The target is a plasmid stabilization protein from Cyanophyceae.

Target sequence: MRRYIISVPALQDLQEIIDYFAQTNVETGDKFINKFDAWCQKLRSFPAIGKRYNGVYPGLRGVLIDEYIMFYRVTDDLVEIVRIVHGKRDLLSLFQ

Starting nanobody, numbered sequentially along its chain: EVQLVESGGGLVQAGGSLRLSCVASGITISRYVMAWYRQPPGNERDWVATILGSFTFYADSVKGRFTVSRDNAKNTLYLQMNSLEPEDTATYYCWDGKSNIWGQGTLVTVSS

Computed backbone of the complex, before any changes:
């Protein structure tokens, strides 16, 4: 089972998502964070489960949480959560 | 202006405990993603723990030993560190997700 870390940009993305739900539907925000946590735990055991996004950035993978994509990278001993962004975003501009 | 001021660092023997505090001003921390990071001597800054509302997240190296919490009345973030190991020696930084502001850090030295 790999360890995981959450990057600063991913934490900033979480802040923006929580701010959005705080103004629209707080219960949806809490459920989102629960799904995020569950995915972090699952990726520790199954790091290759996410879709490949090599066209966006080499070695990048992602899983869906509602309308968002949780992007992560995997090394031999680590899963790094790198971004959490709405699926309609211009993904190439995010990693430039 | 947003400021974060860490305190509570010091010298402690392995197996000991410390509680770090991060007093925030210019921001109300109750709704924001906040985190502790640490920078071991000669190394990069590593994620330690995150608090977001009632949710807490921990790096595997500290899980079960460290507890992040906040006191909204005092606008203060805490890191309770138990069962300290020499590998925990680092400068510990408080981070605020809304403003992307870091504190100046507090040094923790764990002797064997």
């Amino acid at each position: 089972m790999r360890r995981y870390i959450i990057s600063v940009p991913a934490l900033q993305d979480l802040q923006e998502i929580i701010d959005y739900f705080a103004q629209t539907n707080v219960e949806t925000g809490d459920k989102f964070i629960n799904k995020f946590d569950a995915w972090c735990q699952k990726l520790r055991s199954f790091p290759a489960i996410g879709k490949r996004y090599n066209g966006v950035y080499p070695g990048l993978r992602g899983v869906l949480i509602d309308e968002y994509i949780m992007f992560y990278r995997v090394t031999d001993d680590l899963v790094e959560i790198v971004r959490i962004v709405h699926g309609k975003r211009d993904l190439l501009s995010l990693f430039q | 202006e947003v400021q974060l001021v860490e305190s509570g660092g010091g010298l402690v023997q392995a197996g000991g405990s410390l509680r770090l505090s991060c007093v925030a001003s210019g921001i109300t921390i109750s709704r924001y993603v906040m985190a502790w990071y640490r920078q071991p001597p000669g190394n990069e800054r590593d994620w330690v723990a995150t608090i977001l509302g009632s949710f807490t997240f921990y790096a595997d190296s500290v899980k079960g030993r460290f507890t992040v919490s906040r006191d909204n009345a005092k606008n203060t973030l805490y890191l309770q560190m138990n069962s300290l190991e020499p590998e925990d020696t680092a400068t510990y930084y408080c981070w605020d997700g809304k403003s992307n502001i870091w504190g100046q850090g507090t040094l923790v030295t764990v002797s064997s």

All structures and binding outcomes here are computed, not measured.

## Variant 1

Problem: Binder Arg31, in CDR1, has no steady contact with the target. Would R31K likely compromise the binder's hold?

Solution: Unlikely; the predicted hold tightens. Lys31 keeps the positive charge and only grazes target Gln15, which hardly explains the gain. R31K enters the parent sequence, the best design so far.

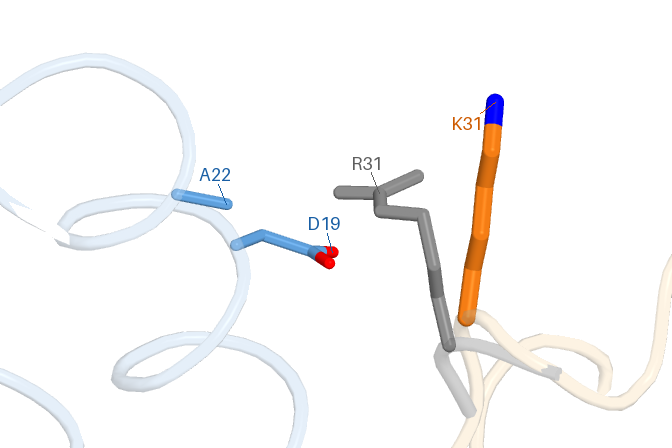
R31K near target Asp19 and Ala22, with the old side chain gray, the new one orange and target residues blue. Each close-up shows one of several predicted models, with close polar atoms joined by dashes; the text goes by what most predictions agree on, which may be fewer bonds.

## Variant 2

Problem: In CDR2, binder Phe55 rests on target Asp30, Ile33 and Asn34, while Tyr58 brushes target Tyr4. Is F55G/Y58M affinity-enhancing, affinity-reducing or neutral?

Solution: Affinity-reducing, by prediction. Met58 still brushes Tyr4, but Gly55 loses hold of the target. The missing ring may be responsible, though the replacements are not separated.

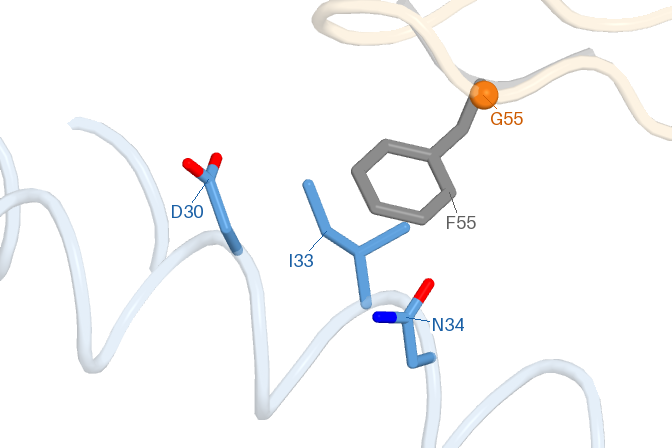
F55G with target Asp30, Ile33 and Asn34.

## Variant 3

Problem: Binder Leu52 meets target Ile18 and Ile33; Phe57, also in CDR2, covers target Ile6, Ile33, Phe36 and Asp37. Would L52V/F57L mature affinity?

Solution: No, predicted affinity erodes. Val52 keeps both partners, whereas Leu57 retains only Phe36 and Asp37, suggesting that leucine cannot span the same surface.

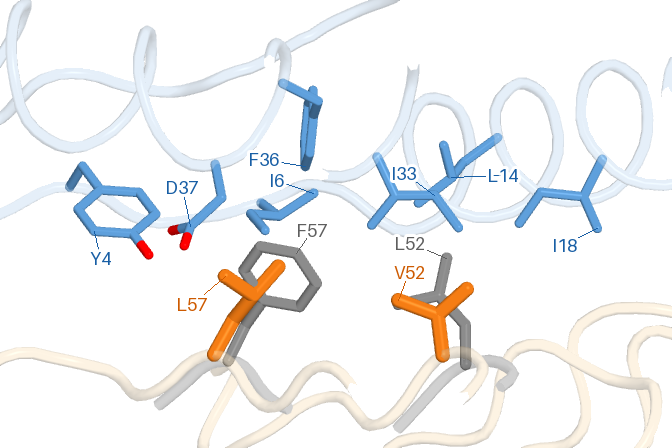
L52V/F57L with target Ile6, Ile18, Ile33, Phe36 and Asp37.

## Variant 4

Problem: Binder Trp95, in CDR3, lies against target Val8, Leu11 and Gln12. Tighter or looser binding after W95F?

Solution: Looser, in the model. Phe95 misses Gln12, and binder Tyr32 and Val33 lose packing with target Gln15 and Leu11, respectively. The larger ring probably both covers this helix and supports neighboring contacts.

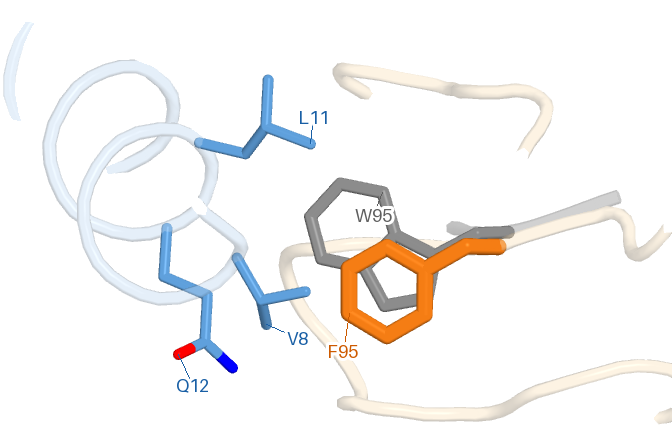
W95F with target Val8, Leu11 and Gln12.

## Variant 5

Problem: Binder Leu52 sits against target Ile18 and Ile33, and Tyr58 skims target Tyr4. What happens to binding with L52E/Y58F?

Solution: It is predicted to weaken. Phe58 still skims Tyr4, but Glu52 loses Ile33. A charge beside two isoleucines is the likelier culprit, since it gives up water without finding a polar partner.

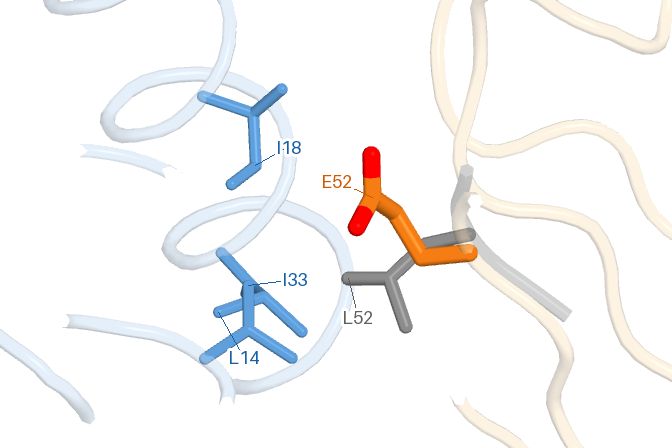
L52E with target Leu14, Ile18 and Ile33.

## Variant 6

Problem: In CDR1, binder Lys31 grazes target Gln15 and Tyr32 leans on it. In CDR2, Thr50 meets target Leu11, and Phe57 covers target Ile6, Ile33, Phe36 and Asp37. Would K31N/Y32F/T50L/F57L likely compromise the hold?

Solution: Yes, the predicted hold suffers severely. No reliable binding arrangement emerges, so contacts cannot explain the loss. F57L appears in a second weaker variant, but any of the four could contribute.

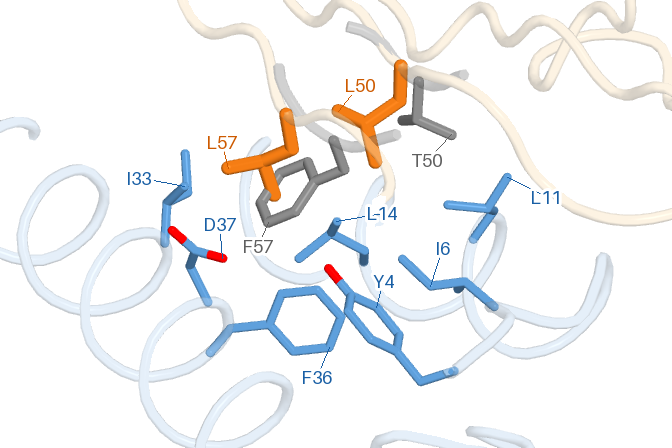
T50L/F57L with target Ile6, Leu11, Ile33 and Phe36.

## Variant 7

Problem: Binder Val33, in CDR1, nestles against target Leu11, Leu14 and Gln15, with a backbone hydrogen bond to Gln15. Phe57 covers the patch around target Phe36. How would you classify V33Y/F57Y?

Solution: Strongly affinity-reducing, as computed, with no dependable placement on the target. Tyr33 might be too bulky, or the hydroxyl of Tyr57 might be unwelcome.

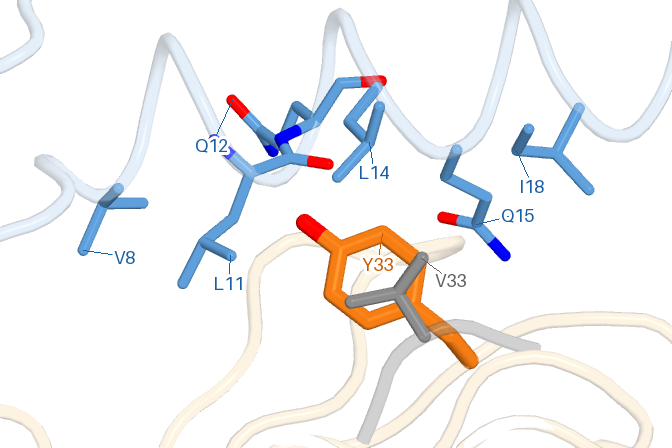
V33Y with target Leu11, Leu14 and Gln15.

## Variant 8

Problem: Binder Phe57 spans target Ile6, Ile33, Phe36 and Asp37. Would F57I alone be affinity-maturing?

Solution: No, predicted affinity erodes sharply. Ile57 touches only Phe36. Being hydrophobic is apparently insufficient here; a broad, flat ring seems necessary.

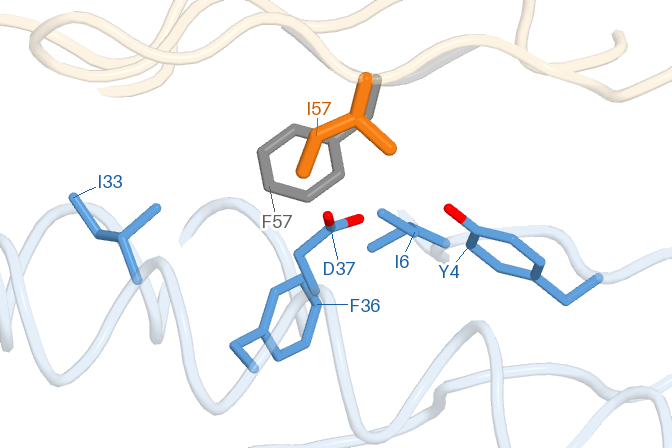
F57I with target Ile6, Ile33, Phe36 and Asp37.

## Variant 9

Problem: In CDR2, binder Gly53 makes no lasting contact, while Phe55 rests on target Asp30, Ile33 and Asn34. Tighter or looser after G53R/F55K?

Solution: Tighter, by prediction. Arg53 forms a salt bridge with target Asp30 and a hydrogen bond to the backbone of target Val26. Lys55 packs and pairs with target Asp37, and both touch Ile33. Long, basic side chains plausibly suit this acidic face with its hydrophobic center. Both join the parent sequence.

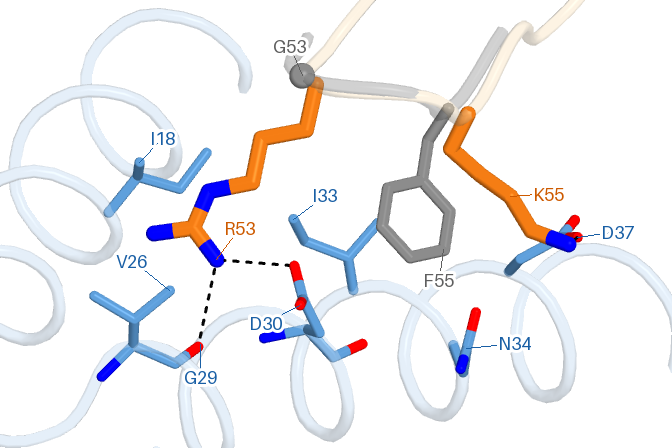
G53R/F55K with target Val26, Asp30, Ile33 and Asp37.

## Variant 10

Problem: Binder Val33 contacts target Leu11, Leu14 and Gln15. What happens if we go with V33A?

Solution: Modelled binding gets weaker. The backbone hydrogen bond to Gln15 survives, but the packing disappears. Alanine probably leaves a gap that valine fills.

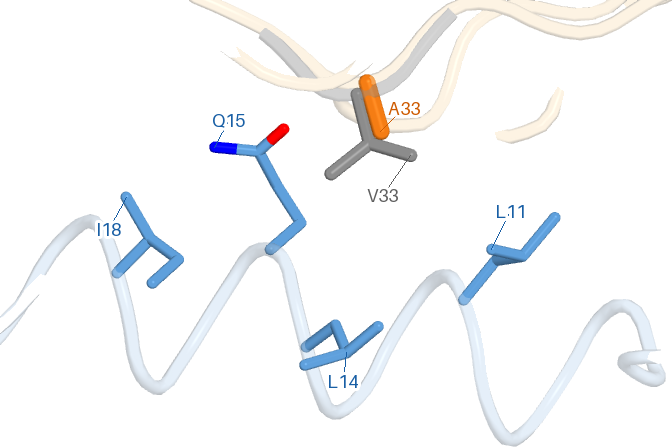
V33A with target Leu11, Leu14 and Gln15.

## Variant 11

Problem: Binder Thr50 touches target Leu11. Would T50I likely compromise the hold?

Solution: Yes, it likely would. Ile50 adds contact with target Ile6, but binder Trp47 and Phe57 lose theirs, and binder Tyr37 loses a hydrogen bond to the Ile6 backbone. The larger side chain seems to crowd out its neighbors.

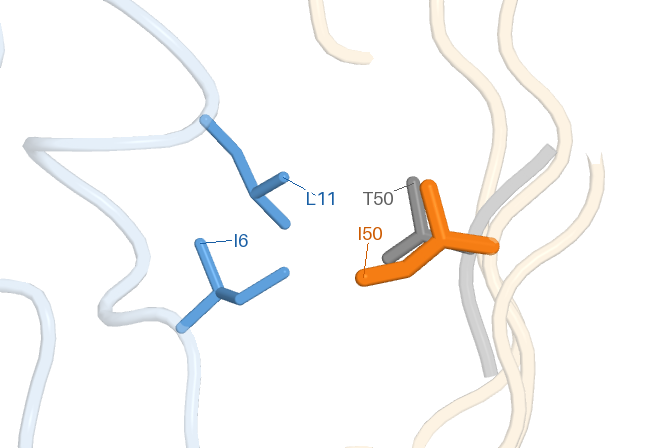
T50I with target Ile6 and Leu11.

## Variant 12

Problem: Binder Leu52 now meets target Leu14, Ile18 and Ile33. Is L52G affinity-enhancing, affinity-reducing or neutral?

Solution: Markedly affinity-reducing, in the prediction. Gly52 holds none of them, and binder Val33, Arg53 and Lys98 each lose a contact. Filling this hydrophobic patch probably steadies the wider interface.

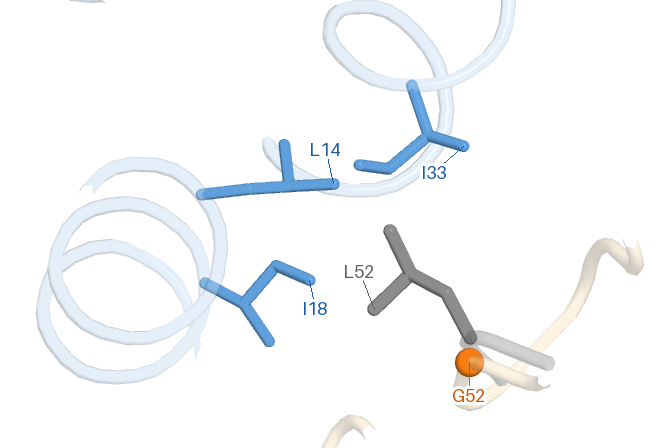
L52G with target Leu14, Ile18 and Ile33.

## Variant 13

Problem: Binder Gly97, in CDR3, lightly touches target Gln12 and Gln15. Would G97A mature affinity?

Solution: No, predicted affinity stays about flat. Ala97 also grazes target Leu11, while binder Tyr37 loses its Leu11 packing and its bond to target Ile6. The methyl appears merely tolerated, and the parent sequence keeps glycine.

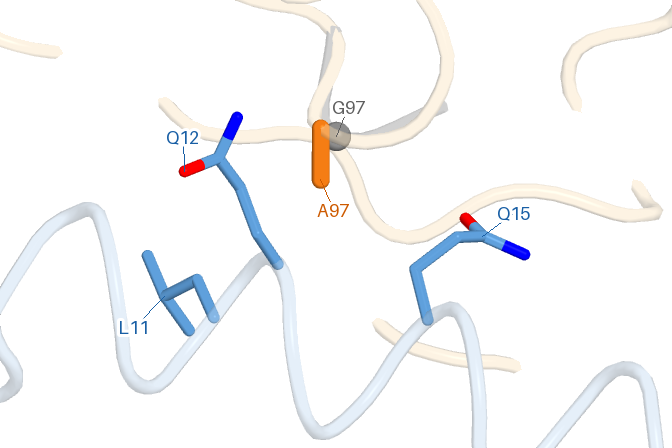
G97A with target Leu11, Gln12 and Gln15.

## Variant 14

Problem: Binder Lys55 lies against target Ile33 and forms a salt bridge with target Asp37. Tighter or looser after K55F?

Solution: Neither, really, as modelled. Phe55 trades the salt bridge for packing on target Asp30, Ile33 and Asn34. Since either residue serves, Arg53 probably accounts for most of the gain in variant 9. Lys55 stays.

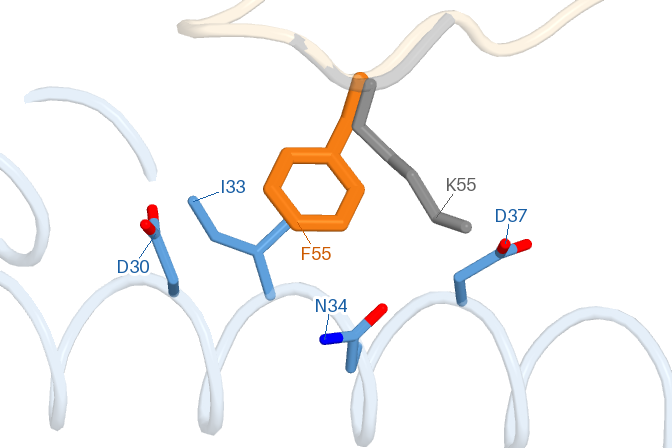
K55F with target Asp30, Ile33, Asn34 and Asp37.

## Variant 15

Problem: Binder Ile29 (CDR1) and Ser99 (CDR3) lack steady contacts. Leu52 meets target Leu14, Ile18 and Ile33, and Gly97 skims target Gln12 and Gln15. What happens with I29V/L52V/G97A/S99T?

Solution: Predicted binding improves. Val52 keeps all three partners, Ala97 adds a faint touch on target Leu11, and Val29 and Thr99 remain unengaged. Binder Tyr32 and Tyr37 even lose contacts, so the interface does not explain the gain. All four enter the parent sequence, with none individually credited.

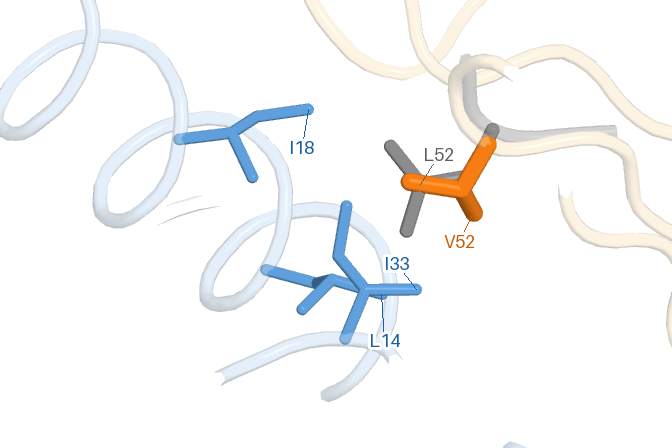
L52V with target Leu14, Ile18 and Ile33.

## Variant 16

Problem: Binder Val29 has no steady partner, and Tyr32 now only brushes target Gln15. Val52 meets target Leu14, Ile18 and Ile33; Lys55 engages target Ile33 and Asp37. Would V29I/Y32N/V52L/K55F likely compromise the hold?

Solution: Unlikely; the predicted hold stays about the same. Ile29, Asn32 and Leu52 mirror their predecessors' contacts. Phe55 returns to target Asp30, Ile33 and Asn34, while binder Arg53 loses packing on target Gly29 and Ile33. These exchanges may cancel, and the parent sequence stands.

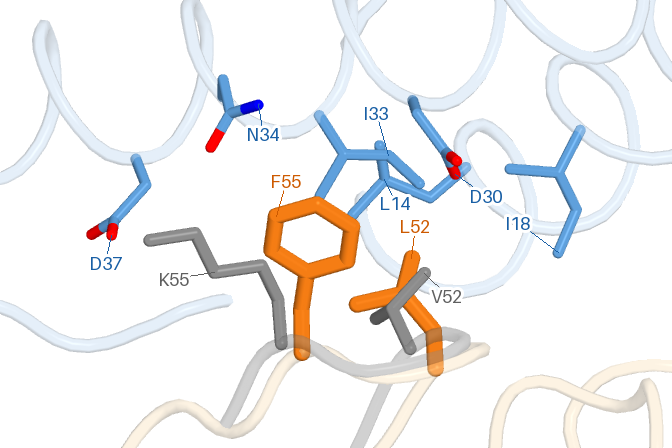
V52L/K55F with target Leu14, Ile18, Asp30, Ile33, Asn34 and Asp37.

## What the target wants

Variant 15 is the best overall, predicted to bind far better than the start. It carries I29V/R31K/L52V/G53R/F55K/G97A/S99T.

Final sequence: EVQLVESGGGLVQAGGSLRLSCVASGITVSKYVMAWYRQPPGNERDWVATIVRSKTFYADSVKGRFTVSRDNAKNTLYLQMNSLEPEDTATYYCWDAKTNIWGQGTLVTVSS

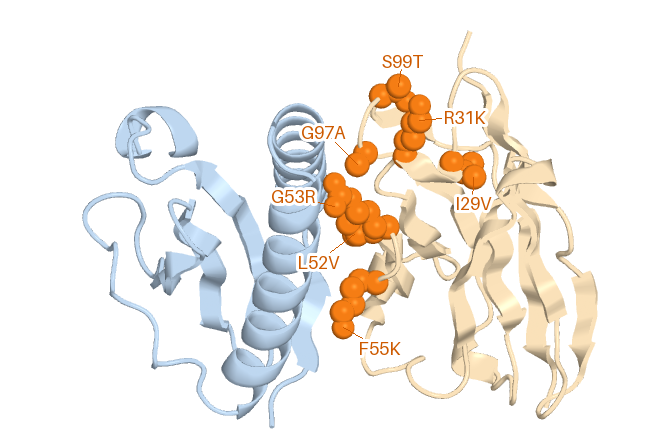
The final complex, with the target pale blue, the binder pale orange and side chains differing from the start as orange spheres.

The predictions favor a closely fitted hydrophobic center. Binder Phe57 supplies a ring against target Ile6 and Phe36, and Trp95 a larger one over target Val8, Leu11 and Gln12. Binder Val33 and a small Thr50 fit beside target Leu11, while valine or leucine at binder position 52 fills the patch of target Leu14, Ile18 and Ile33.

Around that center, they favor binder Arg53 facing target Asp30, with lysine or phenylalanine at position 55. Binder Lys98 pairs with target Asp19 and binder Asp60 with target Arg44, and framework Trp47 lies along target Tyr4 to Ile6, though these three positions go untested.

The predictions discourage shrinking binder Val33 or Trp95, swapping the Phe57 ring for an aliphatic chain, enlarging Thr50, and placing glycine, or probably a negative charge, at position 52.